The target is a DUF3630 domain-containing protein from Alteromonadaceae, or possibly one domain of it. The binder is an antibody Fv with a heavy chain (HC) and a light chain (LC).

Target sequence: MQQLTAEALKQQASRQDELILLAFPLPDTPARANQFANRLGVVLDAVPQPPEWGADRMQVIYSAGELRFLLCIEWLCDAMWLEPAGGAASNTDTLWQHISSK

Starting binder: VH: EVKLVESGGGLVQPGGSLTLSCATSGFTFSGSDFYWVRQTPEKRLEWVAYIHRHLGKKYYSDAVKGRFTISRDNAKNTLFLQMSRLKSEDTAVYYCARAEKGALDYWGQGTSVTVSS VL: DVVMTQTPLSLPVSLGDQASISCRSSQSLDDFFFFNLLHWYLQKPGQSPKLLIYKVSNRASGVPDRFSGSGSGTDFTLKISRVEAEDLGVYFCSQPRKGPRLTFGGGTKLEIK

The site combines exposed hydrophobic residues (Trp53, Trp75, Leu76, Cys77, Trp81), mostly in loops, with the charged strand residues Arg57 and Glu74. Binder residues carry HC or LC and are numbered sequentially along each chain; all others are the target's. Every structure and binding outcome here is computed, not measured. Each mutant is compared with the parent, the best design so far.

## Mutant 1: HC L55I + LC F34Y

HC Leu55 grazes Gln16, while LC Phe34 lies against Trp75 and Leu76. With this pair, predicted affinity is neither raised nor lowered, so the starting design remains the parent.

HC Ile55 meets Leu19, Leu21 and Trp81, and its backbone hydrogen-bonds to Gln16. LC Tyr34 adds a hydrogen bond to the Trp75 backbone. These extra contacts do not explain the flat result.

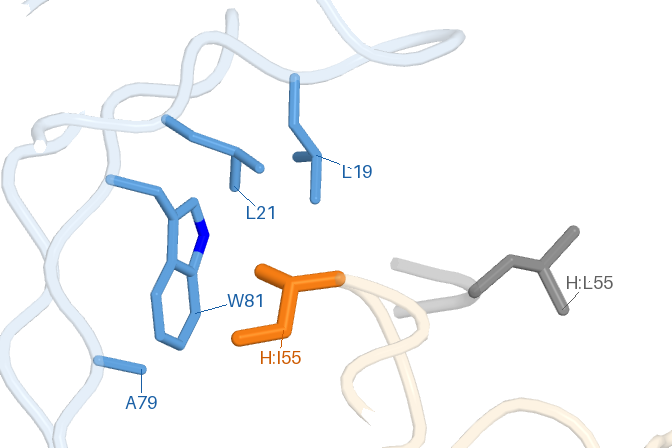
HC L55I near target Leu19, Leu21 and Trp81, with the old binder overlaid on the new pose (old side chain gray, new orange, target blue). These views use one predicted model apiece and draw its polar contacts as dashes; the text follows the consensus of the predictions, so the two can differ.

## Mutant 2: HC H52L + K57E, LC F32I + F34Y

HC His52 hydrogen-bonds to Glu74 and contacts Cys77 and Trp81. HC Lys57 skims Asp78 and Ala79, LC Phe32 rests on Pro30, and LC Phe34 on Trp75 and Leu76. Here the call is that predicted binding is far down.

No reliable pose emerges. Leucine cannot replace histidine's hydrogen bond, and glutamate near Asp78 may be repelled.

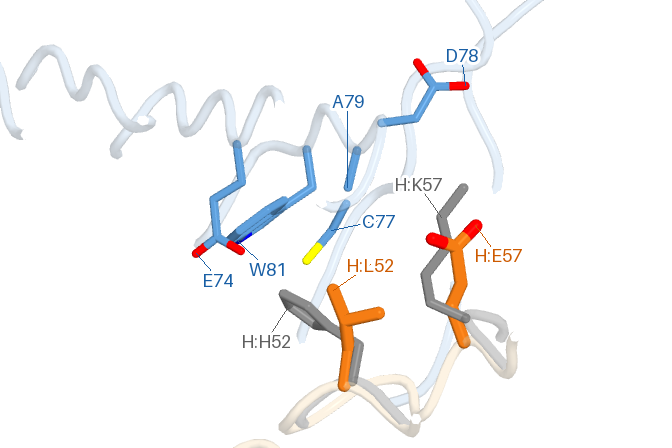
HC H52L + K57E overlaid on the parent's pose, near target Glu74, Asp78 and Trp81.

## Mutant 3: HC R53H + LC R97K

HC Arg53 forms a salt bridge with Glu74, despite sitting near Arg57. LC Arg97 brushes Leu76. Relative to the parent, these mutations make the modelled interaction weaker.

The binder's placement becomes uncertain. Histidine, shorter and mostly neutral, probably cannot maintain the salt bridge.

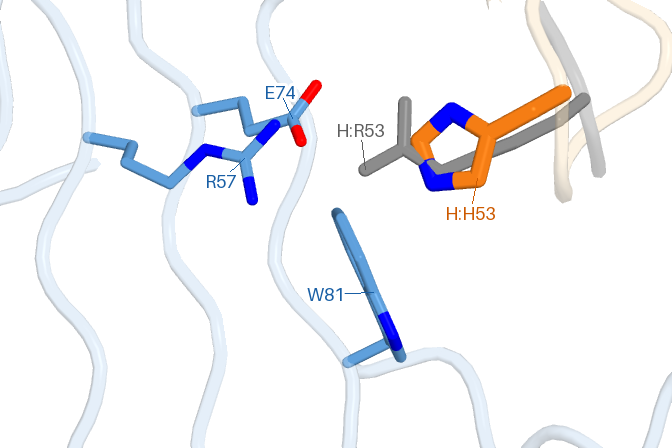
HC R53H near target Arg57, Glu74 and Trp81.

## Mutant 4: HC Y50V + Y59K

HC Tyr50 leans on Cys77, and HC Tyr59 hydrogen-bonds to that residue's backbone. Following these mutations, the target is expected to be bound worse than by the parent.

The pose is unresolved, plausibly because both rings flanking Cys77 are gone.

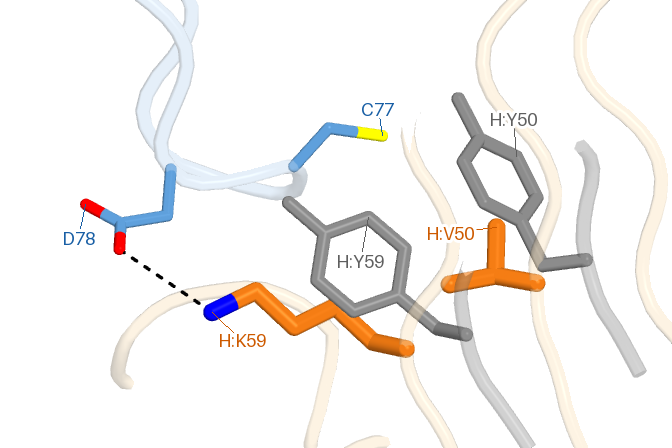
HC Y50V + Y59K beside target Cys77 and Asp78.

## Mutant 5: HC G56T, LC L37T + G99V + P100L

HC Gly56 grazes Gln16, and LC Leu37 grazes Ala55. LC Gly99 makes a backbone-to-backbone hydrogen bond with Leu76, while LC Pro100 contacts Leu76 and Cys77. Carrying these mutations, the binder forms a weaker predicted interaction.

No dependable pose is found. Bulkier side chains in CDR-L3 may obstruct the close approach that backbone pairing needs.

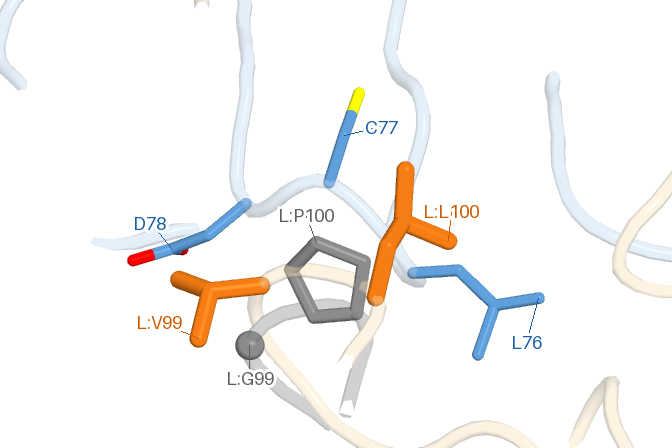
LC G99V + P100L beside target Leu76, Cys77 and Asp78.

## Mutant 6: HC Y50T, LC L37V + R97Q

HC Tyr50 contacts Cys77, while LC Leu37 and LC Arg97 lightly touch Ala55 and Leu76, respectively. Our model suggests that this set greatly hinders recognition.

The complex is poorly defined. Losing the ring against Cys77 is again a suspect.

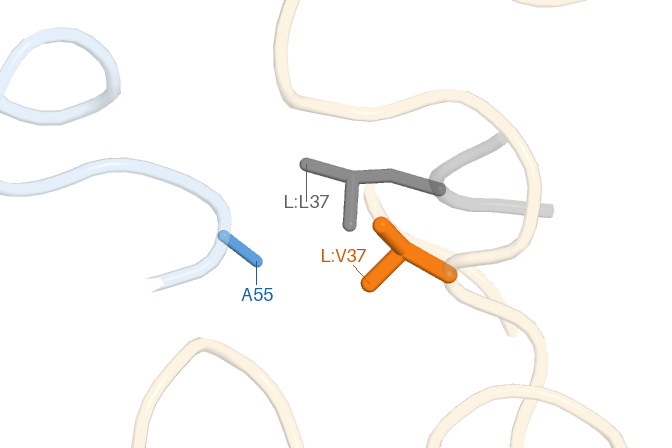
LC L37V near target Ala55.

## Mutant 7: HC H54L + K101E, LC F33I

HC His54 contacts Leu19 and Trp81, and HC Lys101 lies against Ala55. LC Phe33 spans Thr29, Pro30, Trp53 and Trp75. With this trio, predicted affinity is greatly raised, and the mutant becomes the parent.

HC Glu101 forms a salt bridge with Arg57 and hydrogen-bonds to the Ala55 backbone, though it also nears the like-charged Asp56. HC Leu54 keeps Leu19, LC Ile33 keeps both tryptophans, and LC Phe32 now reaches Trp75. The charge reversal is an appealing explanation, but no mutant isolates it.

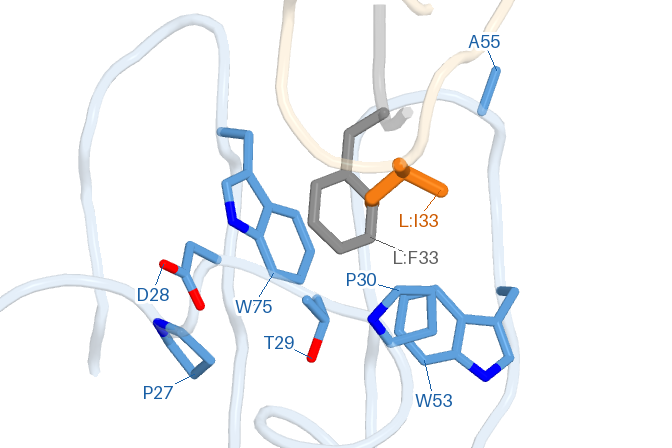
LC F33I among target Thr29, Pro30, Trp53 and Trp75.

## Mutant 8: LC F32Y + F35L + G99T

LC Phe32 now covers Asp28, Thr29, Pro30 and Trp75. LC Phe35 rests on Ala55, and LC Gly99 pairs with the Leu76 backbone. The computed call is that binding falls sharply.

No trustworthy pose results. Like valine earlier, a branched threonine at LC 99 may disturb the backbone pairing.

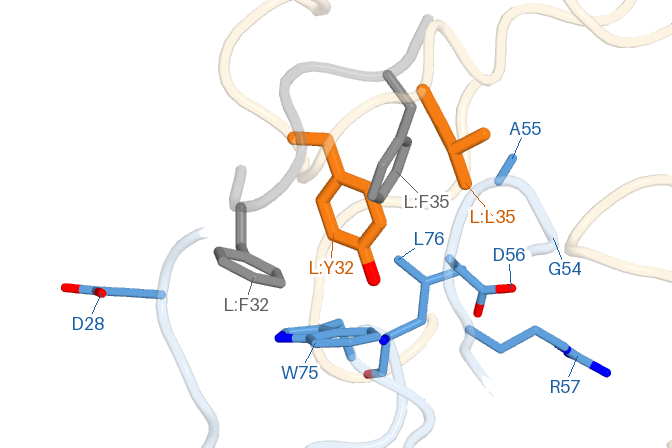
LC F32Y + F35L overlaid on the parent's pose, near target Asp28, Ala55 and Trp75.

## Mutant 9: HC Y59K, LC F35I + L37V + P96D

HC Tyr59 bonds to the Cys77 backbone, LC Phe35 and LC Leu37 contact Ala55, and LC Pro96 contacts Leu76. Relative to the parent, this combination makes the predicted interaction much weaker.

The binder has no clear placement. Shorter side chains may fall short of Ala55, and aspartate is a poor neighbour for hydrophobic Leu76.

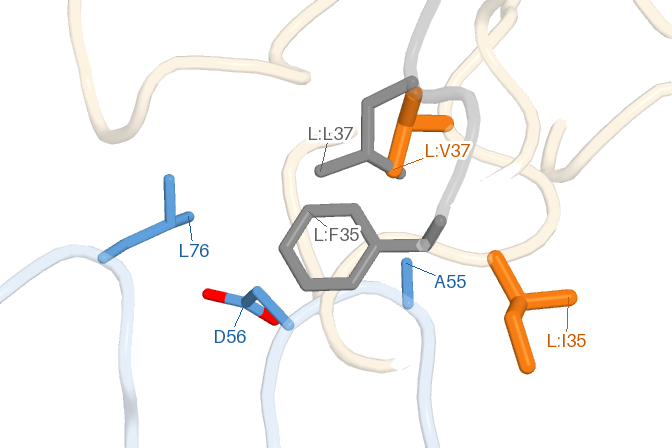
LC F35I + L37V near target Ala55, Asp56 and Leu76.

## Mutant 10: LC I33F + F35E + L37A

LC Ile33 sits against Trp53 and Trp75, with LC Phe35 and LC Leu37 against Ala55. Following these mutations, the target is expected to be bound far worse.

The pose is uncertain. Phenylalanine at LC 33 allowed a defined pose in the starting design, so suspicion falls more on stripping the hydrophobic cover from Ala55.

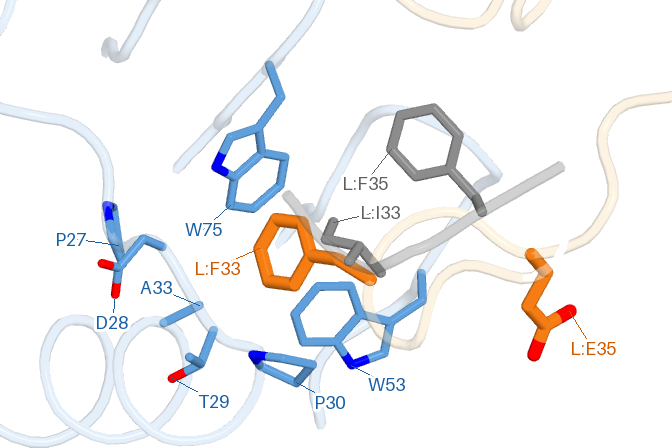
LC I33F + F35E near target Pro30, Trp53 and Trp75.

## Mutant 11: HC Y59F, LC I33R + F35L + R97Y

HC Tyr59 bonds to the Cys77 backbone, LC Ile33 contacts Trp53 and Trp75, LC Phe35 meets Ala55, and LC Arg97 skims Leu76. Carrying this set, the binder forms a far weaker modelled interaction.

HC Phe59, lacking the hydroxyl, only grazes Cys77. LC Arg33 loses Trp53, LC Leu35 hardly reaches Ala55, and LC Tyr97 makes no lasting contact. LC Gly99 also loses its bond to Leu76. New hydrogen bonds to Gln16 and Asp78 apparently cannot compensate.

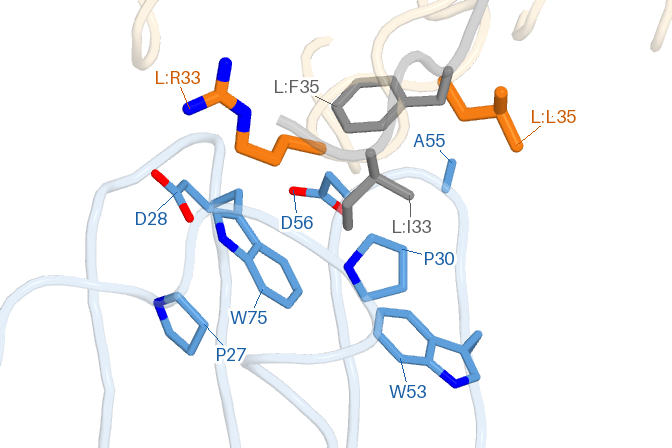
LC I33R + F35L near target Trp53, Ala55 and Trp75.

## Mutant 12: HC Y50R + Y59E, LC F32Y

HC Tyr50 and HC Tyr59 flank Cys77, and LC Phe32 covers Asp28 through Pro30 plus Trp75. Our model suggests that these mutations severely hinder recognition.

HC Arg50 hydrogen-bonds to the Leu76 backbone, but HC Glu59 merely brushes that residue and LC Tyr32 retains only Thr29. LC Gly99 again loses its backbone bond. Polar contact seems a poor trade for the lost aromatic packing.

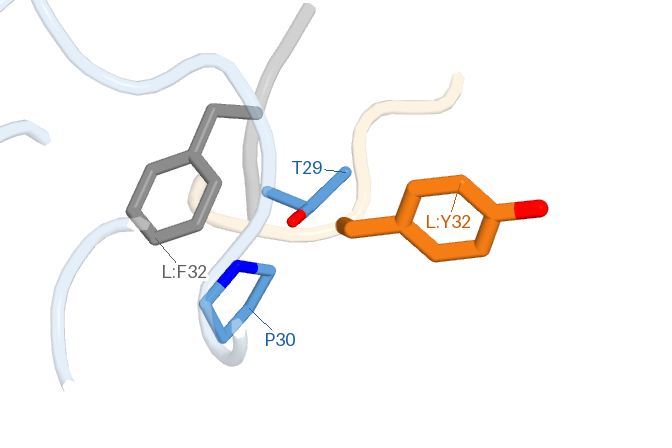
LC F32Y near target Thr29 and Pro30, with the old binder overlaid on the new pose.

## Mutant 13: LC L29N + D31N + F34L + P100A

In this parent, LC Leu29, LC Asp31 and LC Phe34 make no persistent target contact, while LC Pro100 touches Leu76. With these mutations, predicted affinity is raised, and the mutant becomes the parent.

LC Leu34 settles against Asp56, Trp75 and Leu76, and LC Ala100 forms a backbone-to-backbone hydrogen bond with Leu76. Unlike proline, alanine has an amide hydrogen to donate, and it is smaller than the leucine tried earlier. LC Asn31 grazes Trp75, while LC Asn29 stays clear. The packing and the new bond may both contribute.

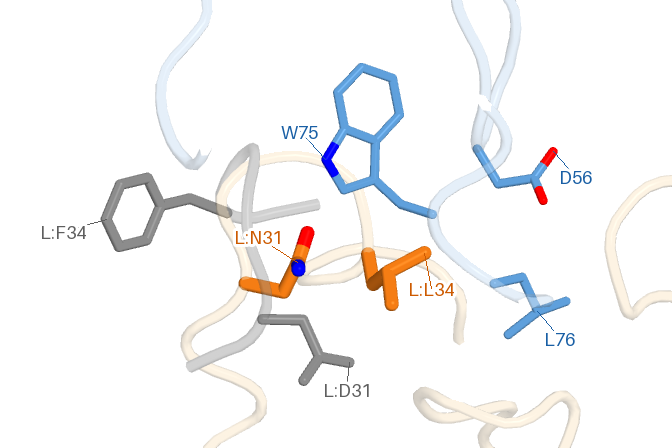
LC D31N + F34L near target Asp56, Trp75 and Leu76, with the old binder overlaid on the new pose.

## Mutant 14: HC Y50I + L54W, LC I33K

HC Tyr50 contacts Cys77, and HC Leu54 skims Leu19 and Glu83. LC Ile33 now nestles among Trp53, Ala55, Asp56, Arg57 and Trp75. The call here is a steep drop in predicted binding.

No convincing pose appears. Lysine, like arginine before it, brings positive charge to a position that now borders Arg57, and another ring is lost beside Cys77.

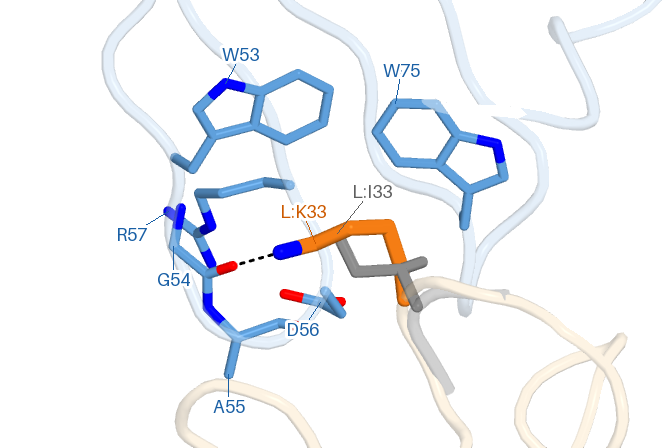
LC I33K among target Trp53, Arg57 and Trp75.

## Mutant 15: HC Y50F + Y59F, LC L34V

HC Tyr50 and HC Tyr59 both lie against Cys77, the latter bonding to its backbone. LC Leu34 contacts Asp56, Trp75 and Leu76. Relative to the parent, these conservative mutations make the predicted interaction weaker.

Both phenylalanines still touch Cys77, but the hydrogen bond is gone. LC Val34 reaches only Leu76, and HC Glu101 loses its salt bridge. Even a hydroxyl or a little side-chain length may matter here.

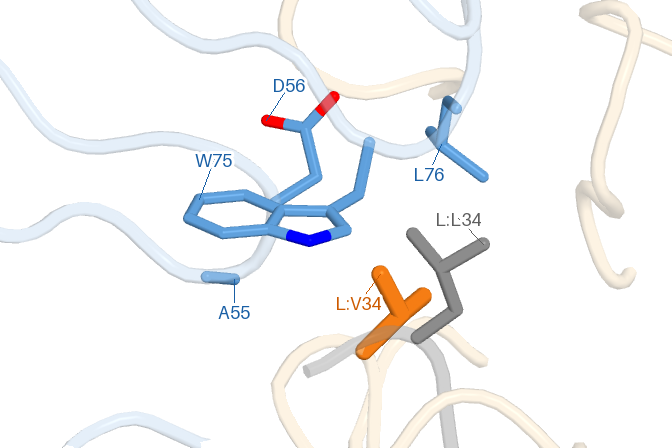
LC L34V near target Asp56, Trp75 and Leu76.

## Mutant 16: HC G56N + A99L

HC Gly56 grazes Gln16, and HC Ala99 has no stable target contact. Following these mutations, the target is expected to be bound better, and both are kept.

HC Leu99 reaches Leu76, whereas HC Asn56 still only grazes Gln16. LC Leu37 regains Ala55, and HC Glu101 no longer crowds Asp56. Added hydrophobic contact with Leu76 is a likely contributor, though it is not tested alone.

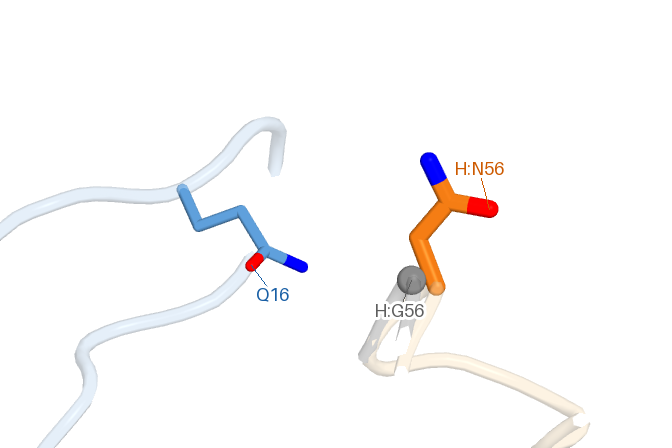
HC G56N near target Gln16.

## What the target wants

Mutant 16 is the best design overall, with a confidently modelled interface and predicted binding far better than at the start. It carries HC H54L + G56N + A99L + K101E and LC L29N + D31N + F33I + F34L + P100A.

Final binder: VH: EVKLVESGGGLVQPGGSLTLSCATSGFTFSGSDFYWVRQTPEKRLEWVAYIHRLLNKKYYSDAVKGRFTISRDNAKNTLFLQMSRLKSEDTAVYYCARLEEGALDYWGQGTSVTVSS VL: DVVMTQTPLSLPVSLGDQASISCRSSQSNDNFILFNLLHWYLQKPGQSPKLLIYKVSNRASGVPDRFSGSGSGTDFTLKISRVEAEDLGVYFCSQPRKGARLTFGGGTKLEIK

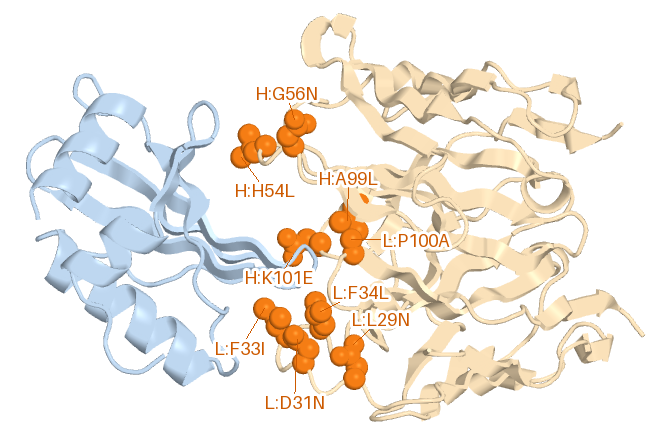
The final complex, with the target pale blue, the binder pale orange and side chains changed from the start shown as orange spheres.

The predictions favor surrounding the target's Trp75–Cys77 loop with hydrophobic side chains while hydrogen-bonding to its backbone. Leucines at HC 99 and LC 34 meet Leu76, small LC Gly99 and LC Ala100 pair with its backbone, and tyrosines at HC 50 and HC 59 flank Cys77. LC Phe32 and LC Ile33 cover Trp53 and Trp75.

The favored polar contacts are HC His52 and HC Arg53 with Glu74, and HC Glu101 with the Ala55 backbone; the earlier salt bridge to Arg57 is not seen in the final interface.

The predictions argue against replacing either tyrosine, enlarging LC Gly99, placing positive charge at LC 33, or trimming LC Phe35 and LC Leu37 near Ala55. Because every mutant combines several mutations, these preferences remain inferences.